# Shaping a minibinder against deoxyribose-phosphate aldolase

A phenylalanine sits on a helix of bacterial deoxyribose-phosphate aldolase, the lone aromatic residue in a nonpolar patch edged with charged side chains. This patch is the target of a 67-residue minibinder with two helices. Every structure and binding effect described here is computed, not measured.

Target sequence: MELNKYIEHTLLKQDATREDLEKLLKEACEYSFLGVCVNPCNVKLAKQFLKETGYNEVKVVTVVGFPLGQTTTENKVLETVDAIKNGADEIDMVINAGRLKDKDYNYIVDEISKIKAFCQGRNLKVILETDLLTKEEIKKACELCIQGGADFVKTSTGFVKNGVGAKEEDVKLMYETVKDAGLKVKASGGIRDKETAIKMIEAGASRLGTSSGAKICS

Starting binder: MTDDEFDDLRMEALRAFALEVFKNNAEDEIADNPGMSEAEQAELRRESMRRFHKAFDYLRADLERRR

That phenylalanine is the target's Phe118, and the binder initially meets it with Ala18, Phe22, Ala55 and Leu59. Throughout, residues numbered above 67 are the target's and the rest are the binder's. Each step changes the current lead, the best design so far, and is compared with it.

## Step 1: Tryptophan in place of Tyr58

Assume tryptophan goes in place of Tyr58. Is binding predicted to drop? Yes, steeply. On the second helix, tyrosine hydrogen-bonds to the target's Asp110 and rests against Ser113 and Lys114. With tryptophan, no reliable bound arrangement emerges, perhaps because the larger ring does not fit. The starting design remains the current lead.

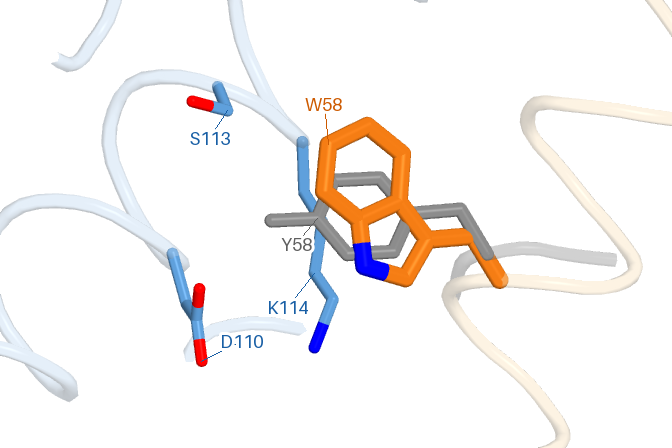
Tryptophan (orange) in place of Tyr58 (gray), with target Asp110, Ser113 and Lys114 (blue). Each close-up shows one of several predicted models, with close polar atoms joined by dashes; some don't hold up in repeat predictions, and the text doesn't count them.

## Step 2: Leucine in place of Ala18, tyrosine in place of Phe22, lysine in place of Leu59

Is the predicted effect of these changes on affinity positive, negative or null? Strongly negative, so they are dropped. Besides touching Phe118, the original residues meet the target's Val81, Gln120 and Val77, respectively. The variant cannot be placed with confidence. Crowding or a buried lysine charge could be responsible, but neither is isolated.

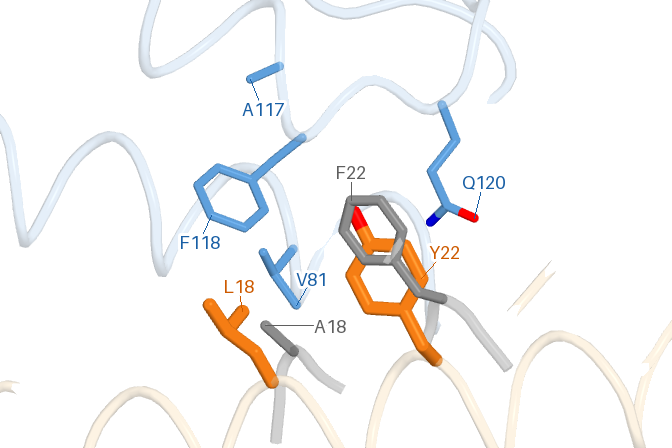
Tyrosine in place of Phe22 and leucine in place of Ala18, with target Val81, Phe118 and Gln120.

## Step 3: Valine in place of Ala18, tyrosine in place of Phe22, leucine in place of Tyr58

Does this combination raise, lower or preserve predicted binding? It lowers it greatly and is set aside. Two contacts with the target's Phe118 change along with the partner of Asp110, and the docking becomes uncertain. Branching or an added hydroxyl may disturb the nonpolar patch, though the effects cannot be separated here.

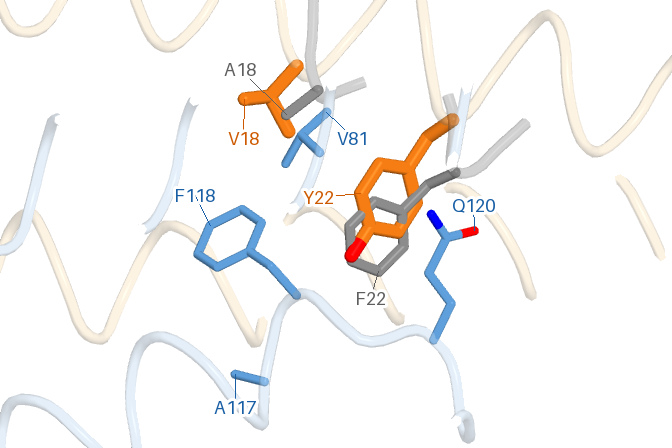
Tyrosine in place of Phe22 and valine in place of Ala18, with target Val81, Phe118 and Gln120.

## Step 4: Lysine in place of Met11, isoleucine in place of Leu14, serine in place of Asn25

What do these first-helix changes do to complex formation? It is predicted to be heavily disfavored, and none is kept. Met11 grazes the target's Glu74, Leu14 lies against Leu78, and Asn25 hydrogen-bonds to Gln120 and Arg122. The variant has no dependable placement, leaving the cause unresolved.

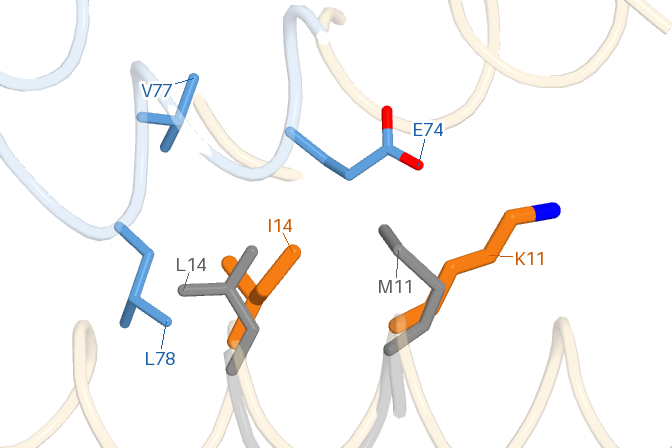
Isoleucine in place of Leu14 and lysine in place of Met11, with target Glu74, Val77 and Leu78.

## Step 5: Tyrosine in place of Ala55

Suppose tyrosine stands in place of Ala55. Is binding predicted to fall? Yes, sharply, so alanine stays. Its methyl group tucks against the target's Ala117 and Phe118, whereas the tyrosine variant yields no convincing complex. The helices probably approach too closely here to admit a ring.

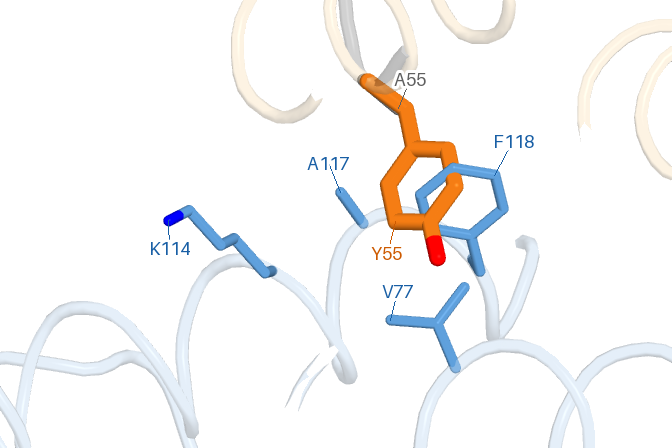
Tyrosine in place of Ala55, overlaid on the earlier pose, with target Val77, Lys114, Ala117 and Phe118.

## Step 6: Leucine in place of Tyr58

Is the computed effect of leucine in place of Tyr58 positive, negative or null? Positive, and this becomes the current lead. Leucine gives up the hydrogen bond to the target's Asp110 but still touches Ser113 and Lys114. Together with the tryptophan result, this suggests that a compact nonpolar fit matters more than that bond. It also points to the changes at 18 and 22 as the trouble in step 3.

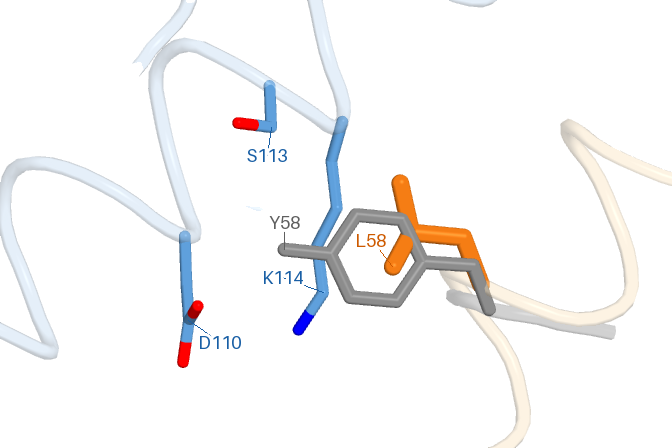
Leucine in place of Tyr58, with target Asp110, Ser113 and Lys114.

## Step 7: Methionine in place of Ala55

Does methionine in place of Ala55 raise, lower or preserve modelled binding? It lowers it severely and is discarded. Alanine's contact with the target's Ala117 and Phe118 gives way to an unsettled complex. Even a flexible side chain seems too large here.

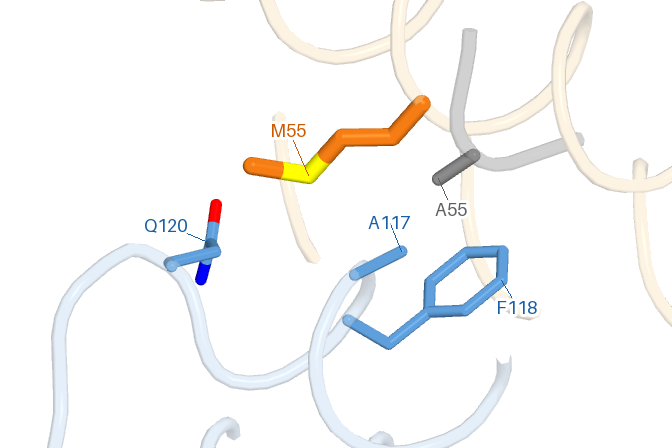
Methionine in place of Ala55, with target Ala117, Phe118 and Gln120.

## Step 8: Valine in place of Phe22, tryptophan in place of Ala55

How does complex formation respond to this pair? It is predicted to be strongly disfavored, so the current lead stands. Both original residues touch the target's Phe118, and the variant finds no trustworthy position. Bulk at 55 would fit the earlier results, while the cost of removing the Phe22 ring remains unknown.

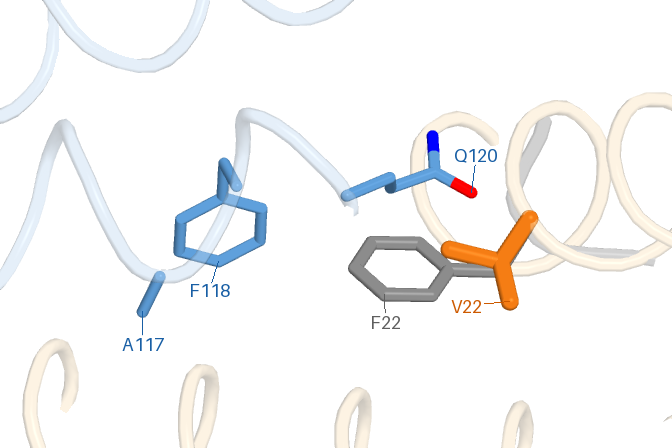
Valine in place of Phe22, overlaid on the earlier pose, with target Ala117, Phe118 and Gln120.

## Step 9: Arginine in place of Met11, glutamate in place of Asn24

Assume both changes are introduced. Is binding predicted to drop? No, it is predicted to rise, and both join the current lead. Arg11 forms a salt bridge with the target's Glu74, which methionine only brushes. Where asparagine has no lasting contact, Glu24 lies against Lys85 and pairs with its charge. Complementary charges flanking the patch plausibly help, though neither earns separate credit.

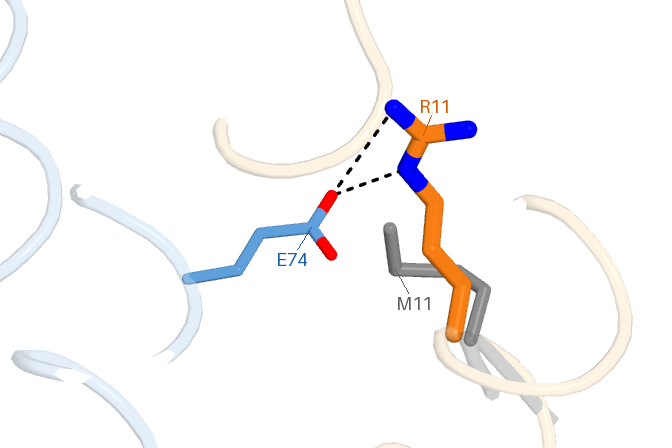
Arginine in place of Met11, with target Glu74.

## Step 10: Valine in place of Ala18, methionine in place of Ala55

Is this pair's expected effect on affinity positive, negative or null? Very negative, so both alanines remain. They sit against the target's Phe118, with Val81 and Ala117 alongside, and enlarging them leaves the binder without a clear seat. Methionine alone does similar harm in step 7, so valine's share is unknown.

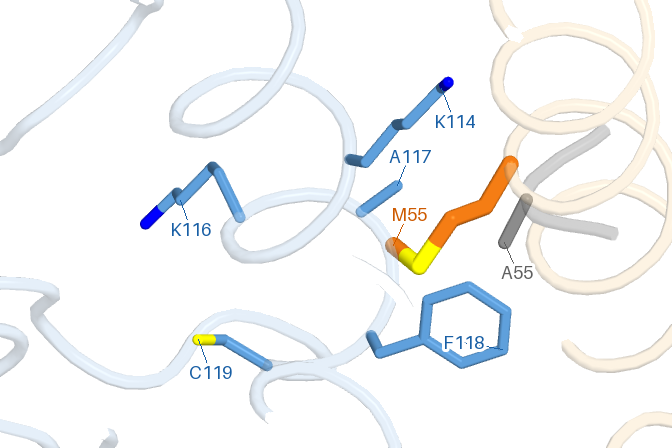
Methionine in place of Ala55, overlaid on the earlier pose, with target Lys114, Ala117 and Phe118.

## Step 11: Phenylalanine in place of Leu14, valine in place of Leu59

Do these changes raise, lower or preserve predicted binding? They lower it greatly and are not kept. Phe14 retains leucine's contacts with the target's Val77 and Leu78 and adds Val81 and Phe118, while Val59 keeps Phe118 but loses Val77.

Elsewhere, the binder's Ala18 parts from Phe118 and Leu58 from Ser113. Arg66 replaces Arg11 in pairing with the target's Glu74, which also ends up near the like-charged Asp62. The new packing may shift the binder and spoil the wider fit.

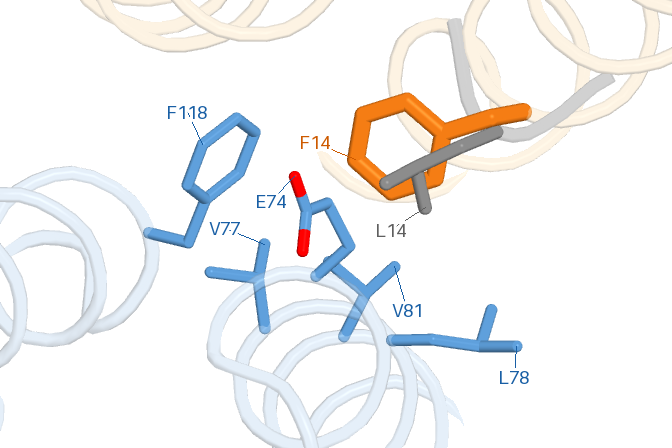
Phenylalanine in place of Leu14, with target Glu74, Val77, Leu78, Val81 and Phe118.

## Step 12: Lysine in place of Glu47

What does lysine in place of Glu47 do to complex formation? It is predicted to leave it about the same, and glutamate stays. Neither residue makes steady contact with the target from this second-helix position, which probably explains why reversing the charge matters little.

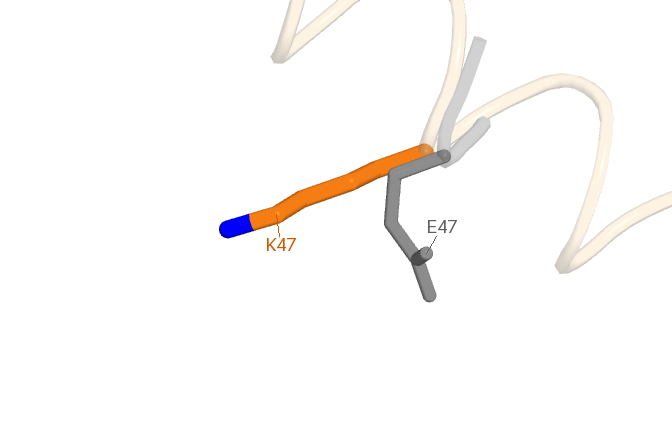
Lysine in place of Glu47, with no target residue close enough to draw.

## Step 13: Tryptophan in place of Ala18, aspartate in place of Val21, isoleucine in place of Ala55

Suppose all three go in. Is binding predicted to weaken? Yes, drastically, and they are dropped. The alanines flank the target's Phe118, and Val21 meets Val81 and Lys85. No credible docking survives. Extra bulk and a charge facing nonpolar surface are both plausible causes.

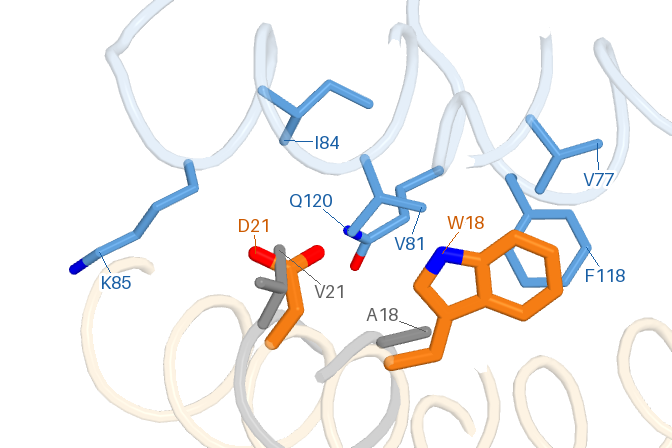
Aspartate in place of Val21 and tryptophan in place of Ala18, overlaid on the earlier pose, with target Val81, Lys85 and Phe118.

## Step 14: Alanine in place of Glu24

Is the modelled effect of alanine in place of Glu24 positive, negative or null? Strongly negative, so glutamate is retained. Alanine cannot form its salt bridge with the target's Lys85, and the binder's placement becomes unreliable. The bridge probably matters, but it cannot explain everything, since earlier designs dock with Asn24 and no bridge there.

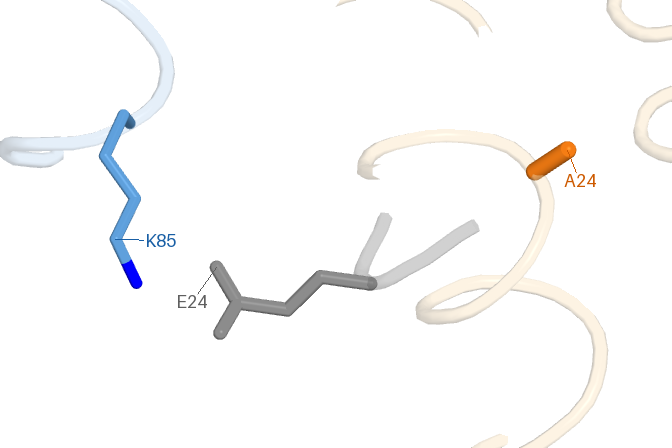
Alanine in place of Glu24, overlaid on the earlier pose, with target Lys85.

## Step 15: Arginine in place of Asp8, threonine in place of Asn25, methionine in place of Phe56

Does this set raise, lower or preserve predicted binding? It raises it, and all three enter the current lead. Met56 settles against the target's Phe118, which phenylalanine hardly reaches. Thr25 keeps a hydrogen bond to Gln120 but loses asparagine's packing there and its bond to Arg122. Position 8 has no steady contact either way. Flexible methionine may fit around Phe118 better, but its contribution is not isolated.

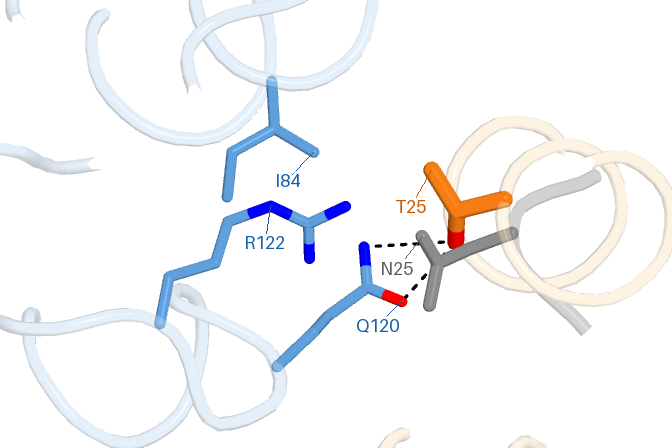
Threonine in place of Asn25, with target Ile84, Gln120 and Arg122.

## Step 16: Leucine in place of Lys23

How does leucine in place of Lys23 affect complex formation? It is predicted to be disfavored, so lysine stays. Neither residue steadily touches the target from this first-helix position, and the contacts do not explain the loss.

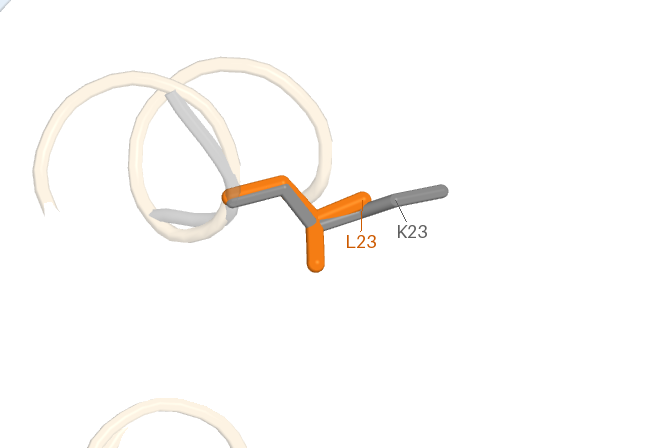
Leucine in place of Lys23, with no target residue close enough to draw.

## What this target wants

The best design comes from step 15 and is predicted to bind far better than the start. It carries Arg8, Arg11, Glu24, Thr25, Met56 and Leu58, and its interface is modelled with confidence.

Final binder: MTDDEFDRLRREALRAFALEVFKETAEDEIADNPGMSEAEQAELRRESMRRFHKAMDLLRADLERRR

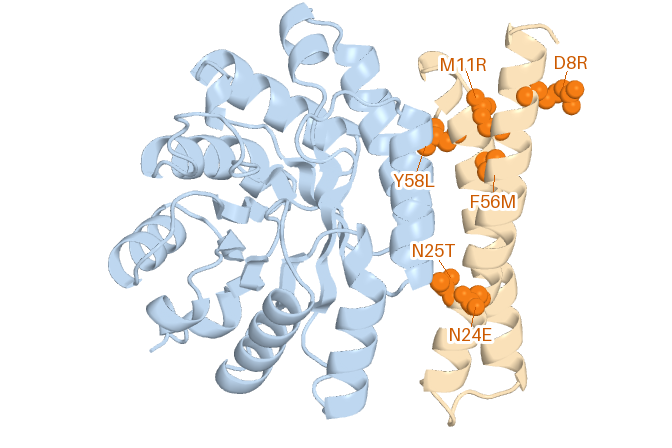
The final complex, with the target pale blue, the binder pale orange and the changed side chains as orange spheres.

The predictions favor a nonpolar cradle for the target's Phe118, built from the binder's Ala18, Phe22, Ala55, Met56 and Leu59. Beside it, Leu14, Phe17 and Val21 cover the target's Val77, Leu78 and Val81. At 58, leucine is preferred to either aromatic tried, although it has no steady target contact in the final model.

Around the edge, the favored design matches charges: binder Arg10 and Arg11 with target Glu74, Glu24 with Lys85, and Arg66 with Asp110. Thr25 hydrogen-bonds to the target's Gln120, and Arg51 to that residue's backbone.

The predictions argue against enlarging Ala55, trimming Glu24 to alanine, and placing tryptophan at 58 or leucine at 23. They also favor keeping Ala18 small and leaving Leu14, Val21, Phe22 and Leu59 alone, though that evidence comes only from combined changes.